Client: What surface of the target does my nanobody cover?

Consultant: A mostly helical face of a DUF222 domain-containing protein from Microbacterium, with a few loop residues alongside. Structures and outcomes here all come from computation, not experiment.

Client: The target sequence is: MTTIDQRCADILAPATELLAATVSAGFNQTGIPSALEAARELRAVLAQGTDGISSDTYLDWHATADDMLESMIRELEQGDPVAARKILTDPRLGLHKLTIACAGMPGW

My starting nanobody is: EVQLQASGGGLVQAGGSLRLSCAASRSIARVAIIGWYRQAPGKQRELVASISRSGRTDYPDSVKGRFAISRDNAENTVYLQMNSLKPEDTAVYYCNTLTLNFEEFWGQGTQVTVSS

Predicted structure:
């Protein structure tokens, strides 16, 4: 069982690295392995489930987040970090709802 | 709102060095990535250095080994050390920050001119 506070704390580092590595990979493909690692770390956090999380905004994001990450991983593996960044920054599918759900928490 | 102020540009001879600074009006400790970009007249703006929140740096091949980005979170300042400068490095240099919620903030540019 985890709280929204603990979930936001666990997601912060892999989400931050995912964005940073994906942006960097757009001009230097040596960033792709770091972006893949961050995406997989984020998926591992999501795999712990949502037991104890009552935030509707977070649950809405969580419901499609693994599919979004799988799509990003596919684009990164194909050497297309620009496409991966578009997925990550999409206002409906990417990190936007997560940043709202975690707003005001340490590091967010 | 983060306000960014870039400085340290100037005229330098080929082979010389310059250090650019980018001072932020608020804490940069939590931004996801900070970058230096450059734009020569008639060219597209290009990223020349980035540093992540964890301190991970990245550079395109054209400047790798010559440019080094760093940051000082206590001073809310990002630096770009440029060594072994070439005339093709002549451009206006901009700093930029990007947050997790995709807010992008740009500094005013600082001119770097490298003479042969």
């Amino acid at each position: 069982m985890t709280t929204i506070d603990q979930r936001c704390a666990d997601i912060l580092a892999p989400a931050t690295e995912l964005l940073a590595a994906t942006v960097s990979a757009g001009f230097n493909q040596t960033g792709i392995p770091s972006a893949l690692e961050a995406a997989r770390e984020l998926r591992a956090v999501l795999a712990q489930g949502t037991d104890g999380i009552s935030s509707d905004t977070y649950l809405d994001w969580h419901a499609t987040a693994d599919d979004m990450l799988e799509s990003m991983i596919r684009e990164l593996e194909q050497g297309d970090p620009v496409a991966a960044r578009k997925i990550l920054t999409d206002p409906r599918l990417g990190l936007h709802k997560l940043t709202i759900a975690c707003a005001g928490m340490p590091g967010w | 709102e983060v306000q960014l102020q870039a400085s340290g540009g100037g005229l330098v001879q080929a082979g010389g060095s310059l250090r650019l600074s980018c001072a932020a009006s608020r804490s940069i400790a939590r931004v996801a990535i900070i970058g230096w970009y450059r734009q020569a007249p008639g060219k597209q703006r290009e990223l020349v250095a980035s540093i992540s929140r964890s301190g991970r740096t990245d550079y395109p091949d054209s400047v790798k080994g010559r440019f080094a980005i760093s940051r000082d979170n206590a001073e809310n300042t990002v630096y770009l050390q440029m060594n072994s400068l070439k005339p093709e490095d002549t451009a206006v240099y901009y700093c930029n920050t990007l947050t997790l919620n995709f807010e992008e903030f740009w500094g005013q540019g600082t001119q770097v001119t490298v003479s042969s």

Consultant: Numbering runs sequentially along each chain, with no antibody scheme. Residues are the binder's unless I say target, and the baseline is the best design so far.

Client: L100, in CDR3, rests against target A15, T16, L19 and W108. Before I order L100->S, is it predicted to hurt binding?

Consultant: Yes, badly. The model no longer places the binder with confidence. Small, polar serine probably cannot fill this largely hydrophobic patch.

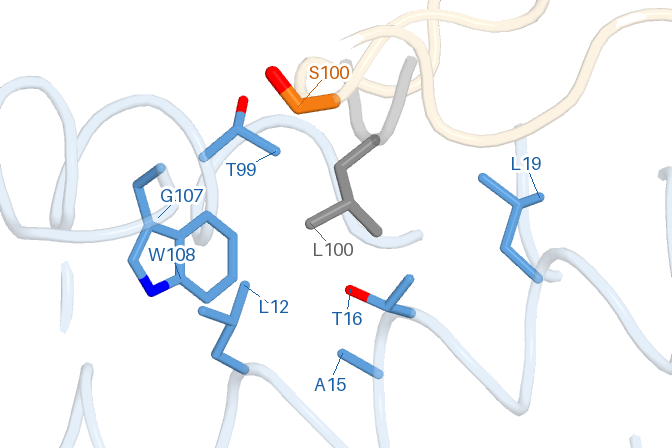
L100->S near target A15, T16, L19 and W108, with the old side chain gray, the new one orange and target residues blue. Each close-up shows one of several predicted models, with close polar atoms joined by dashes; the text follows the consensus of the predictions, so the two can differ.

Client: In CDR2, S52 hydrogen-bonds to target E17, while R53 touches target T16 and bonds to the target's G107 backbone. CDR3's F102 meets target L19, T89 and L95. Does S52->T/R53->Y/F102->I undermine the baseline?

Consultant: Yes, predicted binding weakens. Both hydrogen bonds go, T52 leans on target A20, and I102 misses target L95. Any of these could contribute.

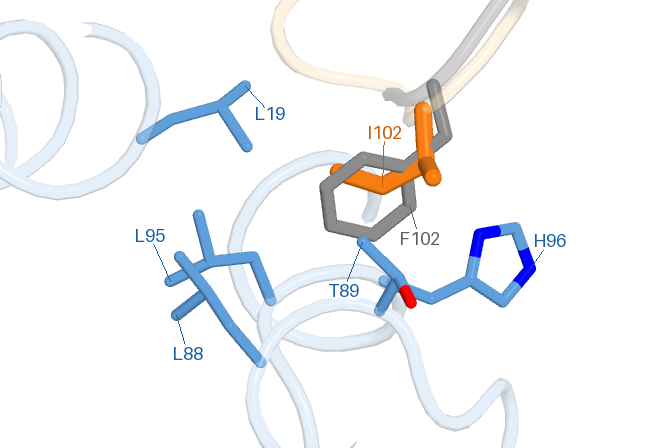
F102->I near target L19, T89 and L95.

Client: CDR2's D58 touches target S24 and hydrogen-bonds to target N28; CDR3's E104 grazes target R85. Statement: R53->N/D58->Y/E104->Q would impair recognition. True?

Consultant: True, as modelled. N53 and Y58 keep contact with target T16 and S24 respectively, but their hydrogen bonds disappear, and Q104 makes no lasting contact. The lost polar pairings may explain it.

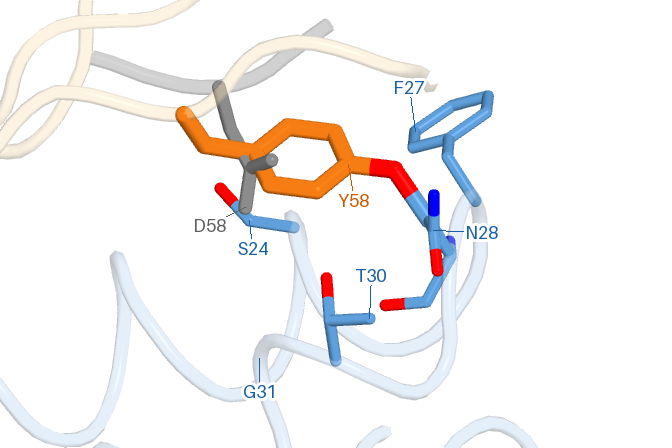
D58->Y near target S24, F27 and N28.

Client: The binder's T99, in CDR3, only brushes target L19. Would T99->L bind better or worse?

Consultant: Better, by prediction, so it becomes the baseline. Leucine still only brushes that residue. Framework Y37 gains contact with target F27, while A32, I33 and S50 each lose an interaction. The contacts offer no clear explanation; the effect may be indirect.

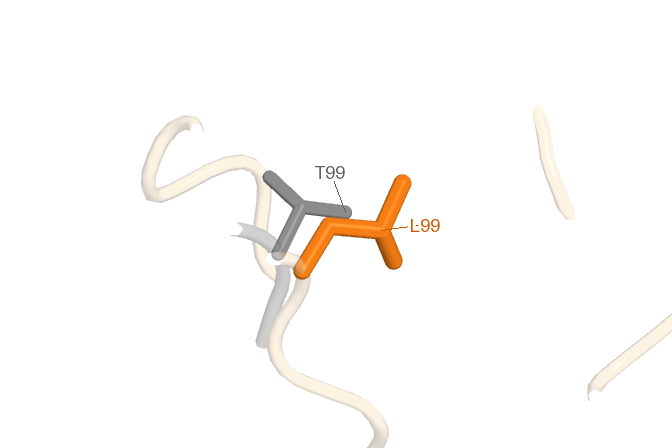
T99->L, with no target residue close enough to be drawn.

Client: CDR2's S54 now skims target E17, L99 skims target L19, and L100 contacts target A15, L19 and W108. Is binding lost with S54->D/L99->Y/L100->Q?

Consultant: Yes, predicted binding declines steeply, and no reliable pose emerges. Glutamine brings polarity to the hydrophobic patch, and aspartate could repel target E17, but the swaps cannot be separated.

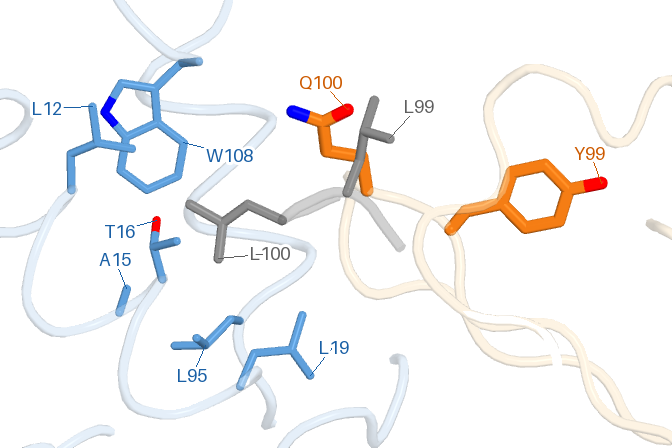
L100->Q/L99->Y near target A15, T16, L19 and W108.

Client: CDR1's A32 lightly touches target T16, L19 and A20, and CDR2's S50 grazes target S24. I need at least the baseline's binding. Does A32->L/S50->Y/L100->Y clear that bar?

Consultant: No, it is predicted to fall far short. L32 and Y50 make fuller contact, and E104 gains a salt bridge to target R85. But Y100 trades target A15 and L19 for target T99, and R53 leaves target T16. The added bulk may spoil the fit.

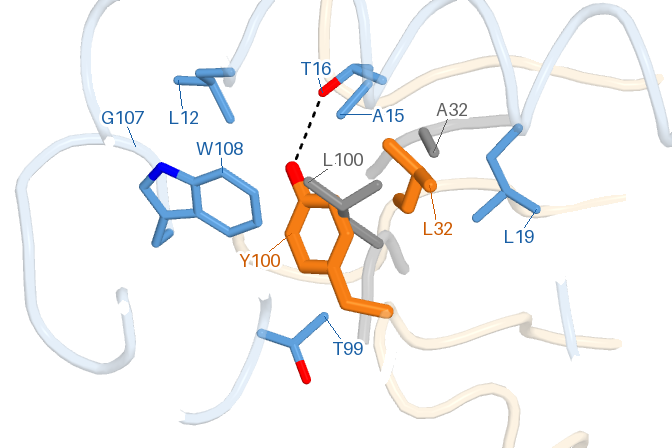
L100->Y/A32->L near target T16, L19, T99 and W108.

Client: Does A32->L alone, replacing those light touches, hurt binding?

Consultant: Yes, the predicted loss is large. Leucine presses on target T16, L19 and A20, while R53 loses target T16 and L100 loses target L19. It seems to crowd out its neighbours, which could also account for the previous result.

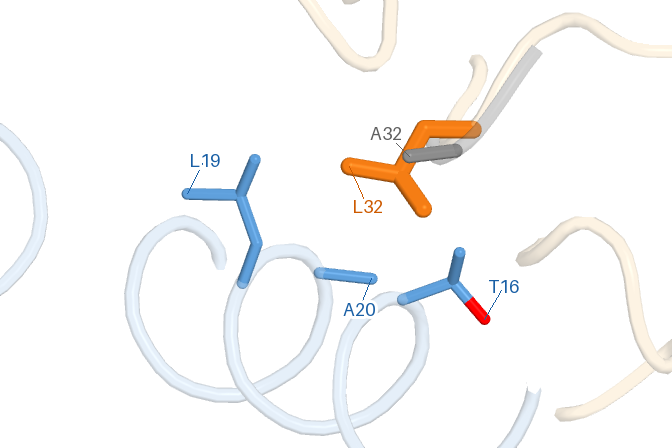
A32->L near target T16, L19 and A20.

Client: CDR1's R30 hardly reaches target G107 and W108, S54 skims target E17, and L100 sits in its patch. Does R30->N/S54->Q/L100->I undermine the baseline?

Consultant: No, it builds on it in the predictions, and all three swaps carry forward. N30 settles against target G107, Q54 contacts target E17 with a backbone hydrogen bond, and I100 covers target A15, T16, L19 and W108. R53 also reaches target L12, and A32 target T16. The fit looks closer, though this variant cannot apportion credit.

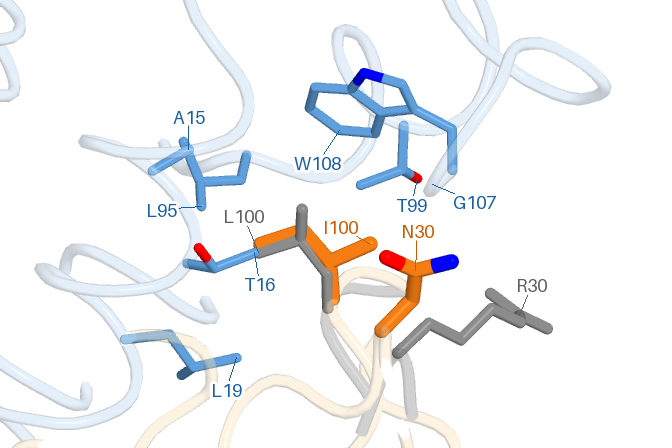
L100->I/R30->N near target A15, T16, L19, G107 and W108.

Client: L99 still grazes target L19, I100 covers that patch, and F102 meets target L19, T89 and L95. Statement: L99->M/I100->A/F102->H would impair recognition. True?

Consultant: True, and severely, the model says. M99 remains peripheral, A100 keeps only target W108, and H102 loses target L19. Stripping hydrophobic cover from that leucine is a likely cause.

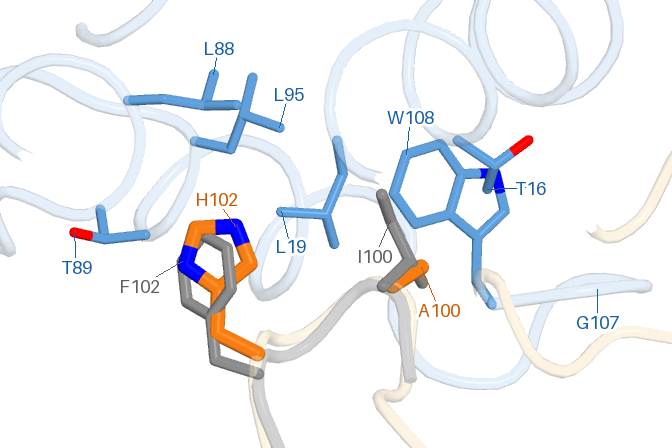
I100->A/F102->H near target L19, T89, L95 and W108.

Client: L98, in CDR3, also lies against target L19. Would L98->Y bind better or worse?

Consultant: Much worse, as computed. Tyrosine gives up that contact and hydrogen-bonds to target R85. An exposed polar bond apparently cannot replace the nonpolar packing.

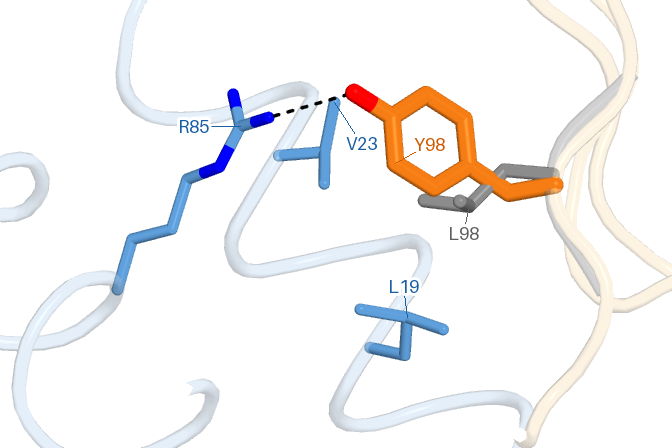
L98->Y near target L19, V23 and R85.

Client: I100 touches target A15, T16, L19 and W108. Is binding lost by going back with I100->L?

Consultant: Yes, predicted binding drops sharply. Leucine touches the same residues, and A32 loses target T16, which hardly explains so large a fall. Isoleucine branches closer to the backbone, and that shape may suit this baseline better.

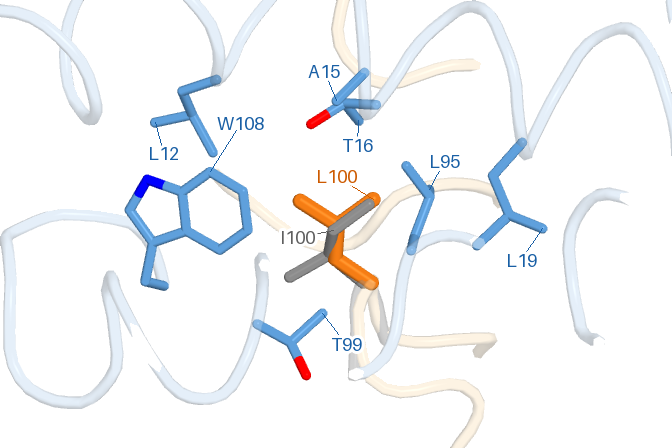
I100->L near target A15, T16, L19 and W108.

Client: R53 lies along target L12 and T16. Does R53->L at least equal the baseline?

Consultant: No, it is expected to fall well short. Leucine keeps target T16 but misses target L12, and CDR3's N101 loses target T99. Arginine's reach, and perhaps its charged tip, seems to matter.

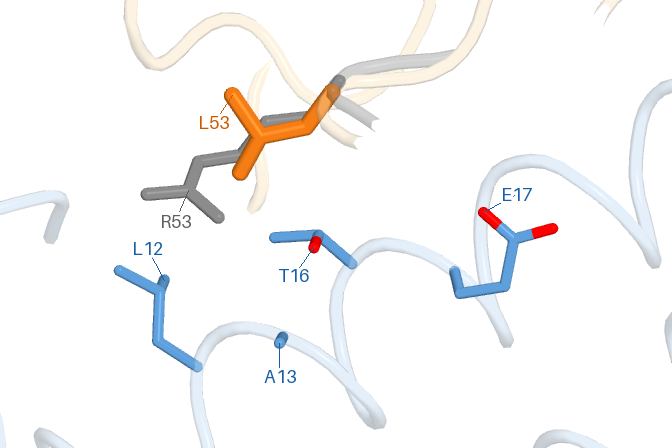
R53->L near target L12, A13, T16 and E17.

Client: N101 touches target T99, with R53 and F102 placed as before. Before I order R53->K/N101->F/F102->H, does it hurt binding?

Consultant: Yes, heavily, in the prediction. The pose shifts: K53 bonds to the target's G107 backbone, F101 meets target T89, and H102 has no stable partner. S52 loses its bond to target E17, and I100 loses target A15. Losing the phenylalanine at 102 may help unseat the binder, but no swap is isolated.

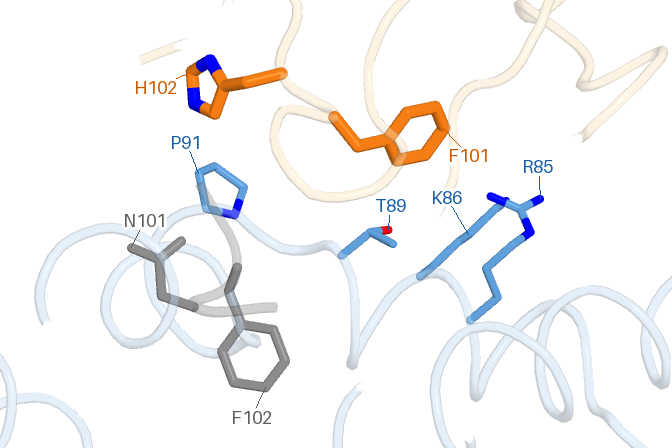
F102->H/N101->F near target R85, K86, T89 and P91, with the old binder laid onto the new pose.

Client: A29, in CDR1, has no consistent target contact. Does A29->P undermine the baseline?

Consultant: No, predicted binding improves, making this the new baseline. Proline only grazes target G107, but N30 moves from there to target W108 and Q54 gains target A13, while N101 loses target T99. Proline restricts the backbone, so it may hold the loop in a useful shape.

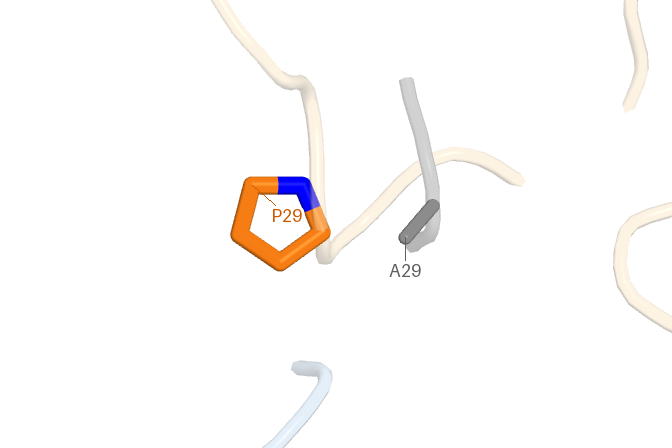
A29->P, with the old binder laid onto the new pose and no target residue close enough to be drawn.

Client: S52 hydrogen-bonds to target E17. Statement: S52->Q would impair recognition. True?

Consultant: True, according to the model. Glutamine rests on target A20 without that bond, as threonine did, and CDR2's R56 loses a salt bridge to target E17. Serine's small size probably lets its hydroxyl sit where it is needed.

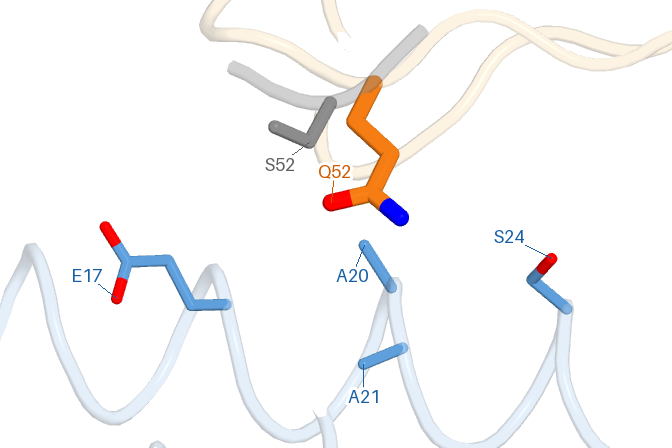
S52->Q near target E17, A20, A21 and S24.

Client: R56 makes that salt bridge and touches target A21 and S34. Would R56->S bind better or worse?

Consultant: Neither; predicted binding is about the same, and the baseline keeps arginine. Serine hydrogen-bonds to target E17, suggesting that a neutral polar partner is enough here.

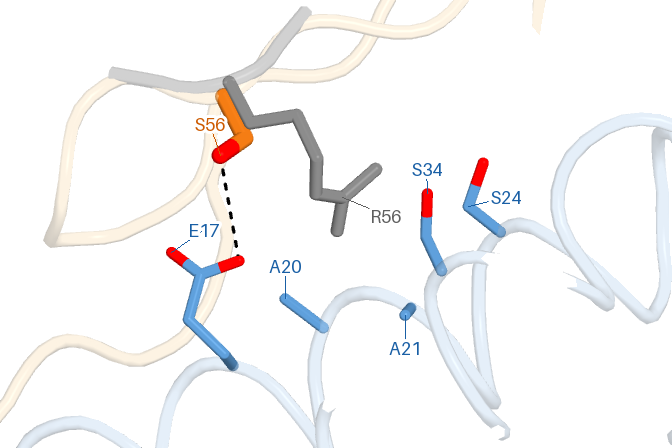
R56->S near target E17, A21 and S34.

Client: Which design comes out best overall?

Consultant: The one carrying A29->P/R30->N/S54->Q/T99->L/L100->I. It has a confidently modelled interface and is predicted to bind far better than the start.

Its sequence is: EVQLQASGGGLVQAGGSLRLSCAASRSIPNVAIIGWYRQAPGKQRELVASISRQGRTDYPDSVKGRFAISRDNAENTVYLQMNSLKPEDTAVYYCNTLLINFEEFWGQGTQVTVSS

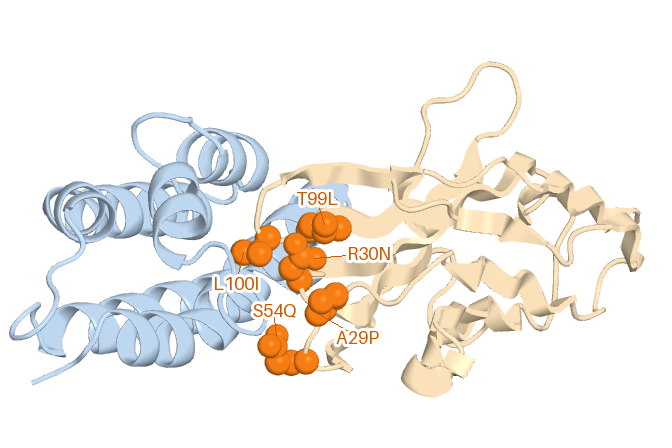
The final complex, with the target pale blue, the binder pale orange and side chains that differ from the start as orange spheres.

Client: So what does this target want from a binder?

Consultant: The predictions favor hydrophobic CDR3 side chains on and around target L19: leucine at 98, isoleucine at 100 against target A15, T16 and W108, and phenylalanine at 102 reaching target T89 and L95. At target E17 they favor polar partners, with serine at 52 and either arginine or serine at 56. Arginine at 53 spans target L12 and T16, and 32 should stay small.

Proline at 29 and leucine at 99 help with little direct contact. N30 and Q54 belong to the best design but are never tested alone. Framework Y37 and L47 cover target F27, and D58 bonds to target S24.

The predictions argue against small, polar or aromatic replacements at 100, tyrosine at 98, bulk at 32 or 52, and leucine at 53. New contacts seem to count for little when they displace ones that already fit.